User: How does this starting antibody Fv sit on its target, an OmpA-like domain-containing protein from an unclassified Halomonas?

Target: MLGAFEGDVSVEGHTDSIPIATARFPSNWELSSARAIAVLRYLAELGIDIERLRAVGYAETRPLESNDSAEGRAMNRRVELLLKQELGAR

Starting design: VH: DVQLKQSGPGLVQPSQSLSITCTVSGFPLSSNIVHWVRQSPGKGLEWLGVIISERFIAYNAAFISRLTISKDNSKSQVFFKMNSLQANDTGIYYCGRDEFGLEIDYWGQGTSVTVSS VL: DIQMTQTTSSLSASLGDRVTISCRASQDISDFLNWYQQKPDGTVKLLIYYADDLESGVPSRFSGSGSGTDYSLTISNLEQEDIATYFCQQSLRLRLTFGGGTKLEIK

A model of the two together, with the target as the first chain:
């Protein structure tokens, strides 16, 4: 059960610094956005109102760790869920 | 180097509980999604559930009354507990990582479970 | 739920052959289709995602094709290590659903 959470959820995707260029993902921008959208769709299927959801792709621009090591890059490949207080009218 | 290593019993008596621990390495569990899937002789591969975060967990409706998935990010462990096992729950149980959404890119080695009749 | 069907449950072929394994979805899945390989010892790995994109480390003799509701996995130049059961899985909707599998044997 999701509990009684009523606020908005920001789904934020990140990559490491290794360039990607595939037909599906021309850059880390598309990759990070697609990962965020995938998680957003999970939340919608769990019953979170779609008006409370947003997805954001950061590509490699927000590293948690150094991209110089395999370990750091693994930490940077992530999706974060930010649980925000309910948004009013903009 | 991504790995998912599973533990848990191979033989379970009817009506007992199954507990499997999936210990992950090579990625941060706190920011990654883990699925559970089983394979049984009559039904093939069957999705059981997914843990997206400690707060957001989805279950196959057929299992929701007896299945609990949870995790401990500090130990890099995902926990699977299913109650009230019967003979038709016999099969191989897998955990798997989902990096790109709705796909399992790395699988655990599987836990073979036999429910004695 | 999206039903995935692999009508061929087993298939025999010779080393060096080209084999094609089919998978059909009950509705249009817009290339959201993955292929998995399960070895006889039970180990499973992802081969292909998004219908035709090869996972890193997978030999180039594997390829995917198809669109809409009809998809295929092709193995060219079959090798002994390709003895396995192959599963398709739709990746469009959360309740992940799998085909029944196609067991590949070498003559």

Advisor: Heavy-chain Ile33, His35, Ile52 and Asp98 gather around target Tyr42, while heavy-chain Phe56 lies against a hydrophobic patch. The light chain reaches target Arg24 and Glu45. Numbering is sequential along each chain. All structures and outcomes are computed predictions, not measurements.

User: What does heavy-chain R55E do?

Advisor: It ranks higher and becomes the incumbent, the design that further mutations build on. The side chain trades target Phe5 for Leu83, and light-chain Asp52 gains a salt bridge to target Arg24, suggesting a wider adjustment.

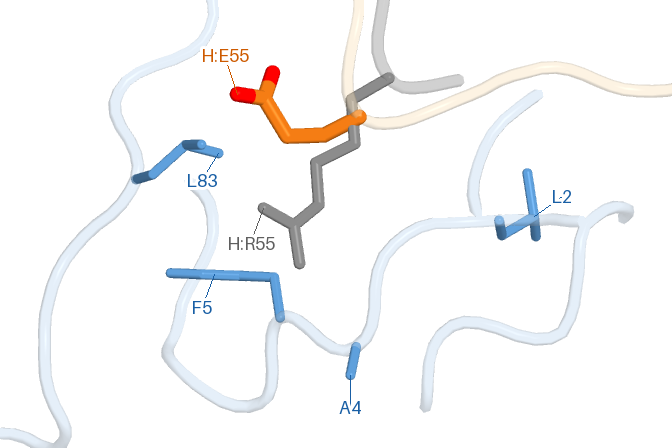
Heavy-chain R55E, old side chain gray and new orange, with target Phe5 and Leu83 in blue. Only one of the repeated predictions is pictured each time, with dashes for its possible hydrogen bonds; the description keeps to bonds found in a majority of the models.

User: And heavy-chain N32Y/L102V with light-chain L94V?

Advisor: A predicted gain, and all three are kept. The larger Tyr32 rests against target Arg77 and Arg78 and hydrogen-bonds to the Arg77 backbone. Val102 loses target Ala38, while Val94 adds target Leu46. Tyrosine plausibly helps, but its effect is not isolated.

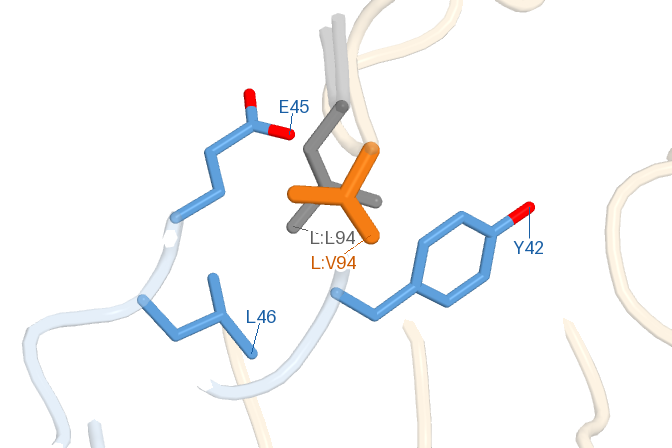
Light-chain L94V beside target Tyr42, Glu45 and Leu46.

User: What about heavy-chain S53A/F56M/A58I?

Advisor: This mutant ranks far lower. In the incumbent, Phe56 contacts target Val9, Leu43, Ile48 and Leu81, and Ala58 meets target Leu46. The mutant cannot be placed reliably, so disruption of that packing is only a guess.

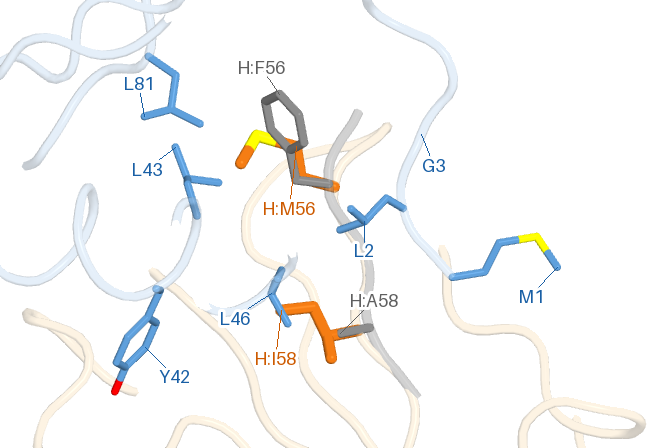
Heavy-chain F56M/A58I overlaid on the earlier pose, near target Leu43, Leu46 and Leu81.

User: Heavy-chain G26R/F56L with light-chain D53F?

Advisor: A large predicted loss. Leu56 reaches only target Leu43 and Leu46, and Phe53 replaces a salt bridge to target Arg24 with packing. Either could be costly. Position 26 still only grazes the target.

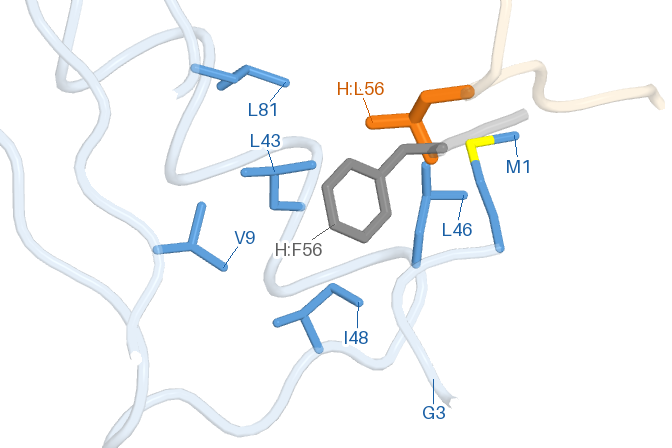
Heavy-chain F56L among target Val9, Leu43, Leu46 and Leu81.

User: How does heavy-chain E54K/E103N with light-chain V94L fare?

Advisor: It ranks better and takes over as incumbent. Position 54 makes no lasting contact either way, Asn103 loses a hydrogen bond to target Tyr42, and Leu94 releases target Leu46. Heavy-chain Ile52 picks up that leucine and light-chain Tyr50 gains target Phe25, so the benefit may be indirect.

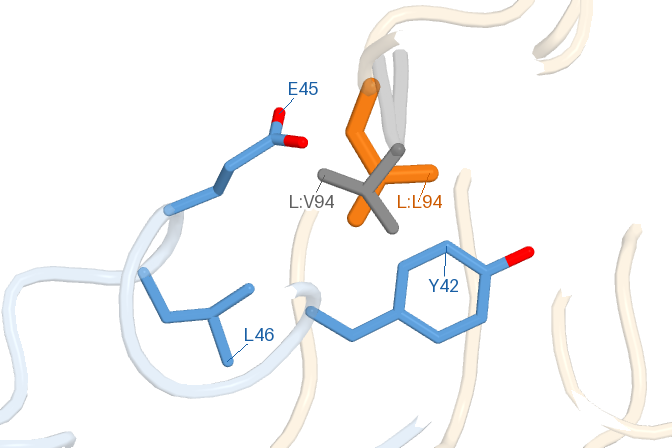
Light-chain V94L with target Tyr42, Glu45 and Leu46.

User: Light-chain D31N?

Advisor: The ranking hardly moves, and the incumbent stays. Neither side chain steadily touches the target, so this charge seems dispensable.

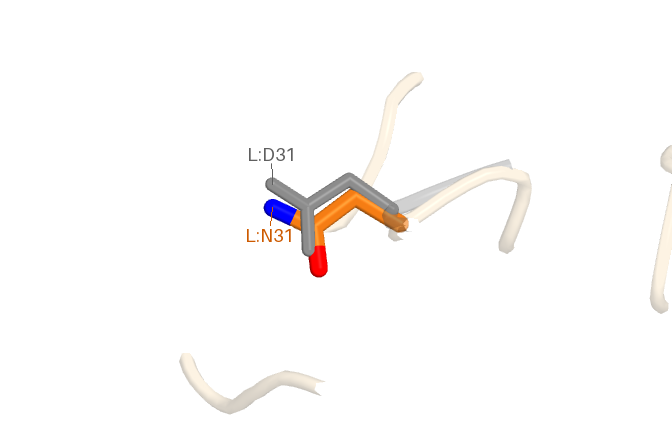
Light-chain D31N, with no target residue close enough to show.

User: And light-chain S91G?

Advisor: It ranks about level and is not kept. Neither serine nor glycine engages the target consistently.

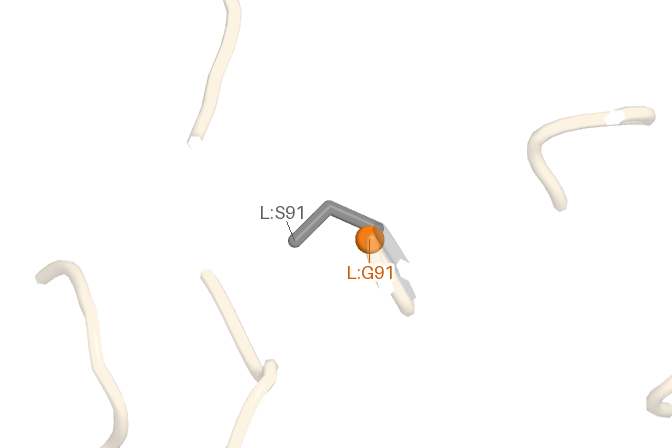
Light-chain S91G, with no target residue in range.

User: What happens with heavy-chain I52F/F100D?

Advisor: It is a much poorer predicted binder. Phe52 adds target Val39. Asp100 forms a salt bridge with target Arg35 but loses the ring's packing against target Arg78 and Val79, and heavy-chain Ser31 loses its backbone hydrogen bond to that valine. The new charge pair apparently cannot compensate.

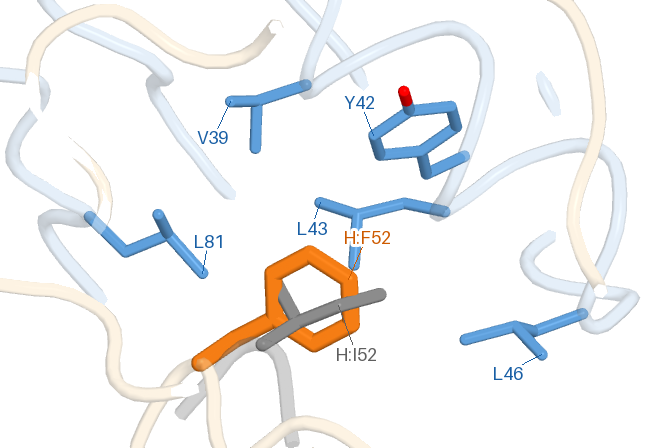
Heavy-chain I52F near target Val39, Tyr42 and Leu43.

User: Heavy-chain I33F/A58K?

Advisor: This ranks far worse. Position 33 still meets target Val39 and Tyr42, and position 58 target Leu46, but heavy-chain Ser31 and Tyr32 lose contacts along target Arg77 to Val79. The bulkier side chains may displace that loop.

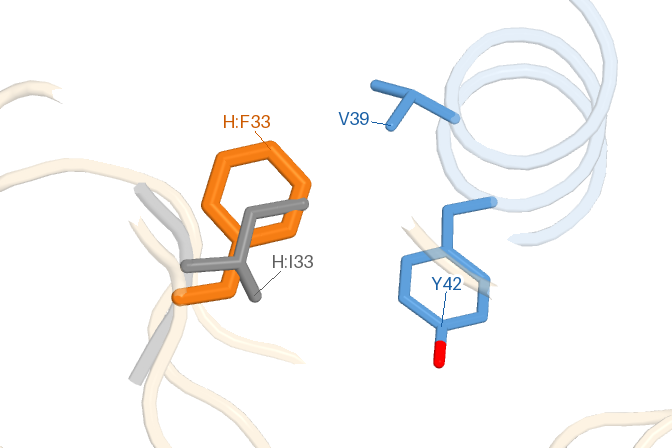
Heavy-chain I33F against target Val39 and Tyr42.

User: How about heavy-chain D98N/F100R with light-chain R93K?

Advisor: The predicted loss is large. Asn98 lacks aspartate's hydrogen bond to target Tyr42. Arg100 gives up target Arg78 and Val79 and brings a positive charge beside target Arg35, probably causing repulsion. Position 93 remains marginal.

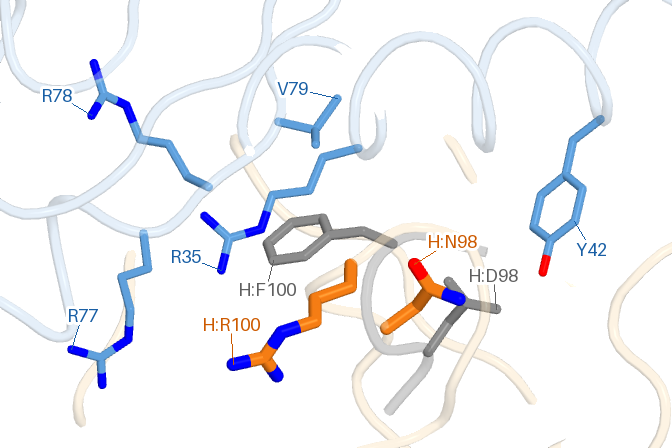
Heavy-chain D98N/F100R with target Arg35, Tyr42 and Arg78.

User: Heavy-chain G101N with light-chain L92N/R93Y?

Advisor: It ranks lower. Asn101 gains packing against target Ala34 and Arg35, Asn92 gains hydrogen bonds to target Arg41, and position 93 still just brushes target Glu45. These contacts do not explain the drop.

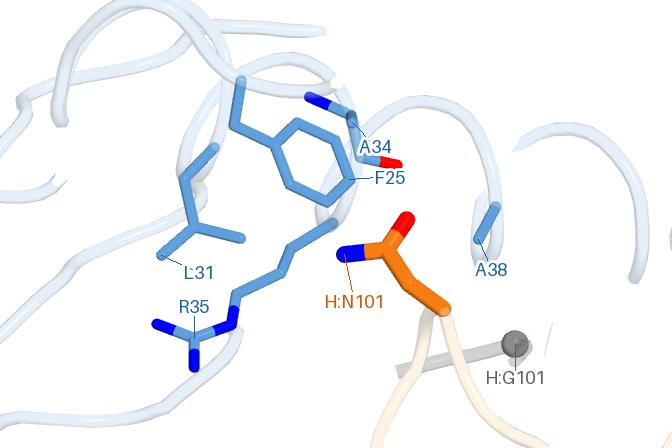
Heavy-chain G101N near target Ala34 and Arg35, with the old binder overlaid on the new pose.

User: What of heavy-chain F56L with light-chain Y50F/D52Y?

Advisor: This mutant ranks far below the incumbent. Leu56 gains target Leu46 but loses Phe5, Val9, Ile48 and Leu81, suggesting that leucine cannot span the patch as the ring does. Phe50 loses target Phe25, and position 52 has no lasting contact before or after.

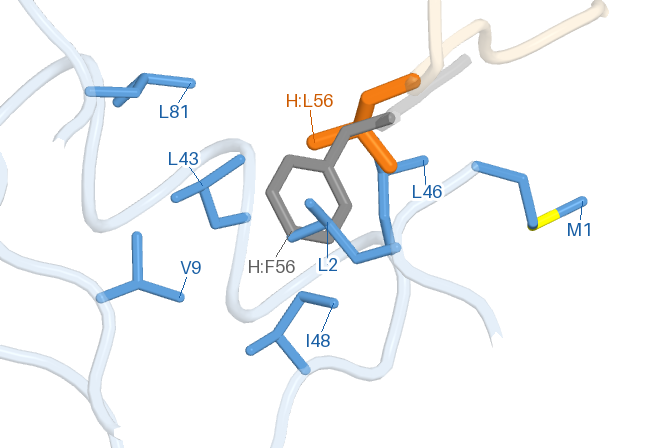
Heavy-chain F56L with target Val9, Leu43, Ile48 and Leu81.

User: Heavy-chain F56A with light-chain D53N?

Advisor: Another large predicted loss. The small Ala56 only skims the hydrophobic patch, and neutral Asn53 forfeits the salt bridge to target Arg24. Their effects cannot be separated.

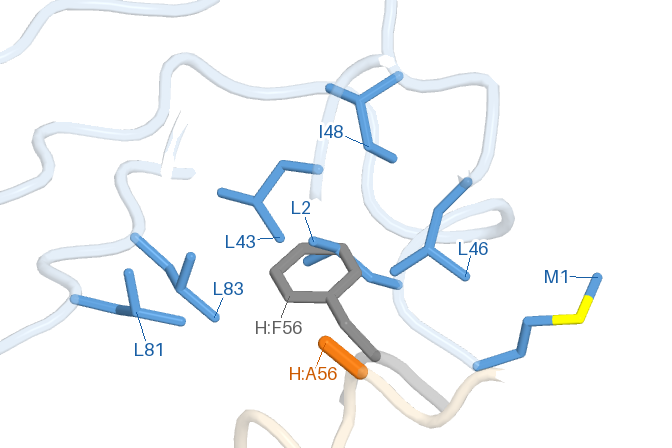
Heavy-chain F56A near target Leu2, Leu43 and Leu46.

User: And heavy-chain I33L/I52K/F100W?

Advisor: It ranks much worse. Trp100 adds target Arg77, but Leu33 loses target Val39, and Lys52 leaves target Tyr42, Leu43 and Leu46 for Leu81. Heavy-chain Phe56 also loses target Val9 and Ile48. A charged lysine probably suits this nonpolar surface poorly.

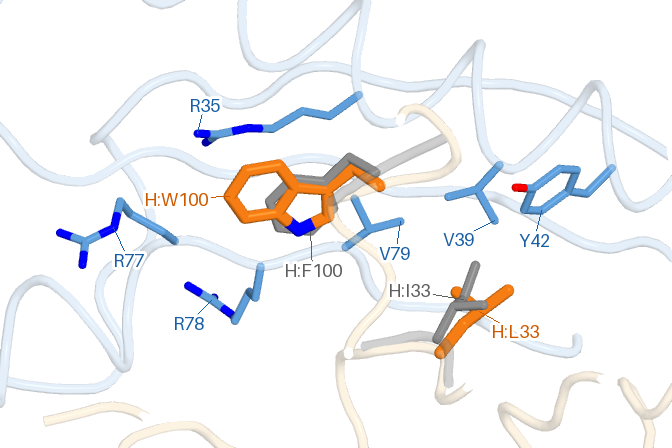
Heavy-chain I33L/F100W with target Arg35, Val39, Tyr42 and Arg77.

User: Heavy-chain E55R with light-chain S91A?

Advisor: Essentially a tie, so the incumbent stands. Arg55 keeps target Leu83 and adds Phe5, while position 91 stays disengaged. Glutamate's earlier advantage may depend on the surrounding sequence.

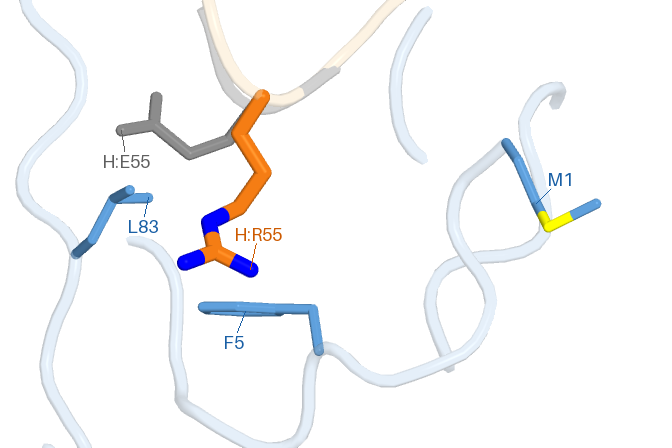
Heavy-chain E55R beside target Phe5 and Leu83.

User: What does heavy-chain S53L with light-chain R93M/L94F do?

Advisor: It ranks about the same and is not carried forward. Leu53 now packs against target Val39, Val79 and Leu81, Met93 against target Glu45, and Phe94 adds target Leu46. Heavy-chain Ile33, Ile52 and Glu55 shed contacts, perhaps offsetting the added packing.

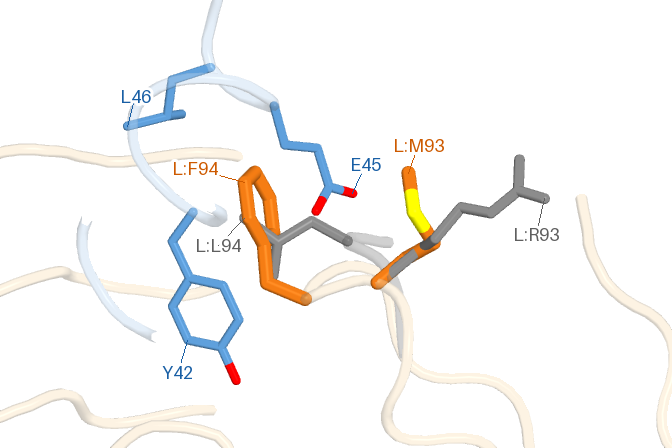
Light-chain R93M/L94F with target Tyr42, Glu45 and Leu46.

User: Heavy-chain E99D with light-chain L94V?

Advisor: This is a better predicted binder and the new incumbent. Neither acid at 99 holds a steady contact, while Val94 regains target Leu46. Swaps in both directions at 94 accompany gains, always alongside other mutations, so valine cannot take the credit.

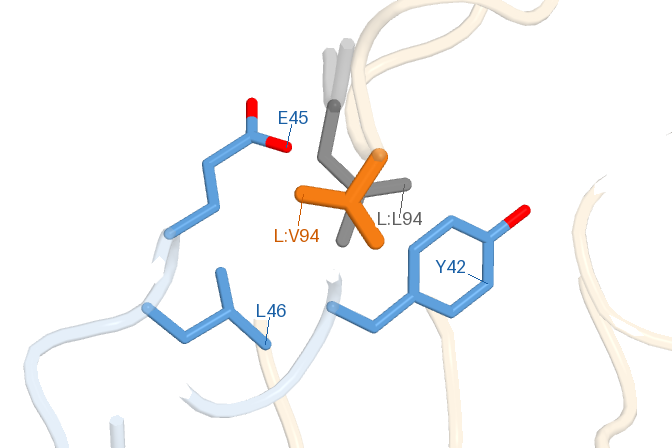
Light-chain L94V against target Tyr42, Glu45 and Leu46.

User: Which design is best overall?

Advisor: This incumbent, which ranks far above the start, carries heavy-chain N32Y/E54K/R55E/E99D/L102V/E103N and light-chain L94V. Its interface is predicted with confidence.

Final design: VH: DVQLKQSGPGLVQPSQSLSITCTVSGFPLSSYIVHWVRQSPGKGLEWLGVIISKEFIAYNAAFISRLTISKDNSKSQVFFKMNSLQANDTGIYYCGRDDFGVNIDYWGQGTSVTVSS VL: DIQMTQTTSSLSASLGDRVTISCRASQDISDFLNWYQQKPDGTVKLLIYYADDLESGVPSRFSGSGSGTDYSLTISNLEQEDIATYFCQQSLRVRLTFGGGTKLEIK

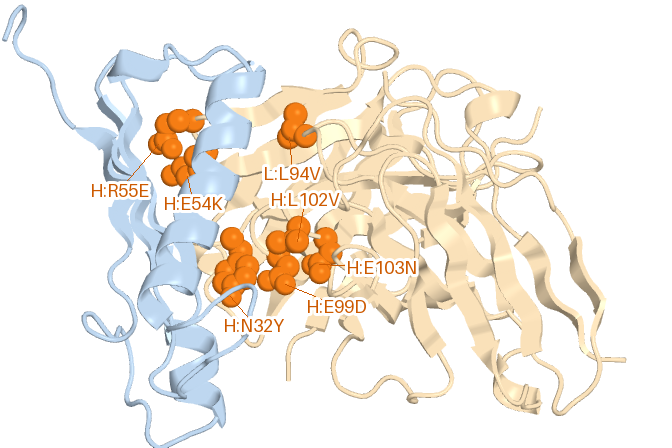
The final complex, target pale blue and binder pale orange, with side chains changed from the start as orange spheres.

User: So what does this target want from a binder?

Advisor: The predictions favor an aromatic heavy-chain Phe56 across target Phe5, Val9, Leu43, Ile48 and Leu81. Around target Tyr42, they favor aliphatic heavy-chain Ile33 and Ile52, a hydrogen bond with heavy-chain Asp98, and a hydrophobic residue at light-chain 94. Along target Arg77 to Val79, they favor the backbone pairing of heavy-chain Ser31 and the rings of heavy-chain Tyr32 and Phe100. Acidic light-chain Asp53 complements target Arg24.

They disfavor replacing heavy-chain Phe56, placing charge at heavy-chain 52 or 100, and enlarging heavy-chain 33 or 58, though each warning comes from combined mutations. Extra contacts alone do not ensure a predicted gain, especially when established ones are lost.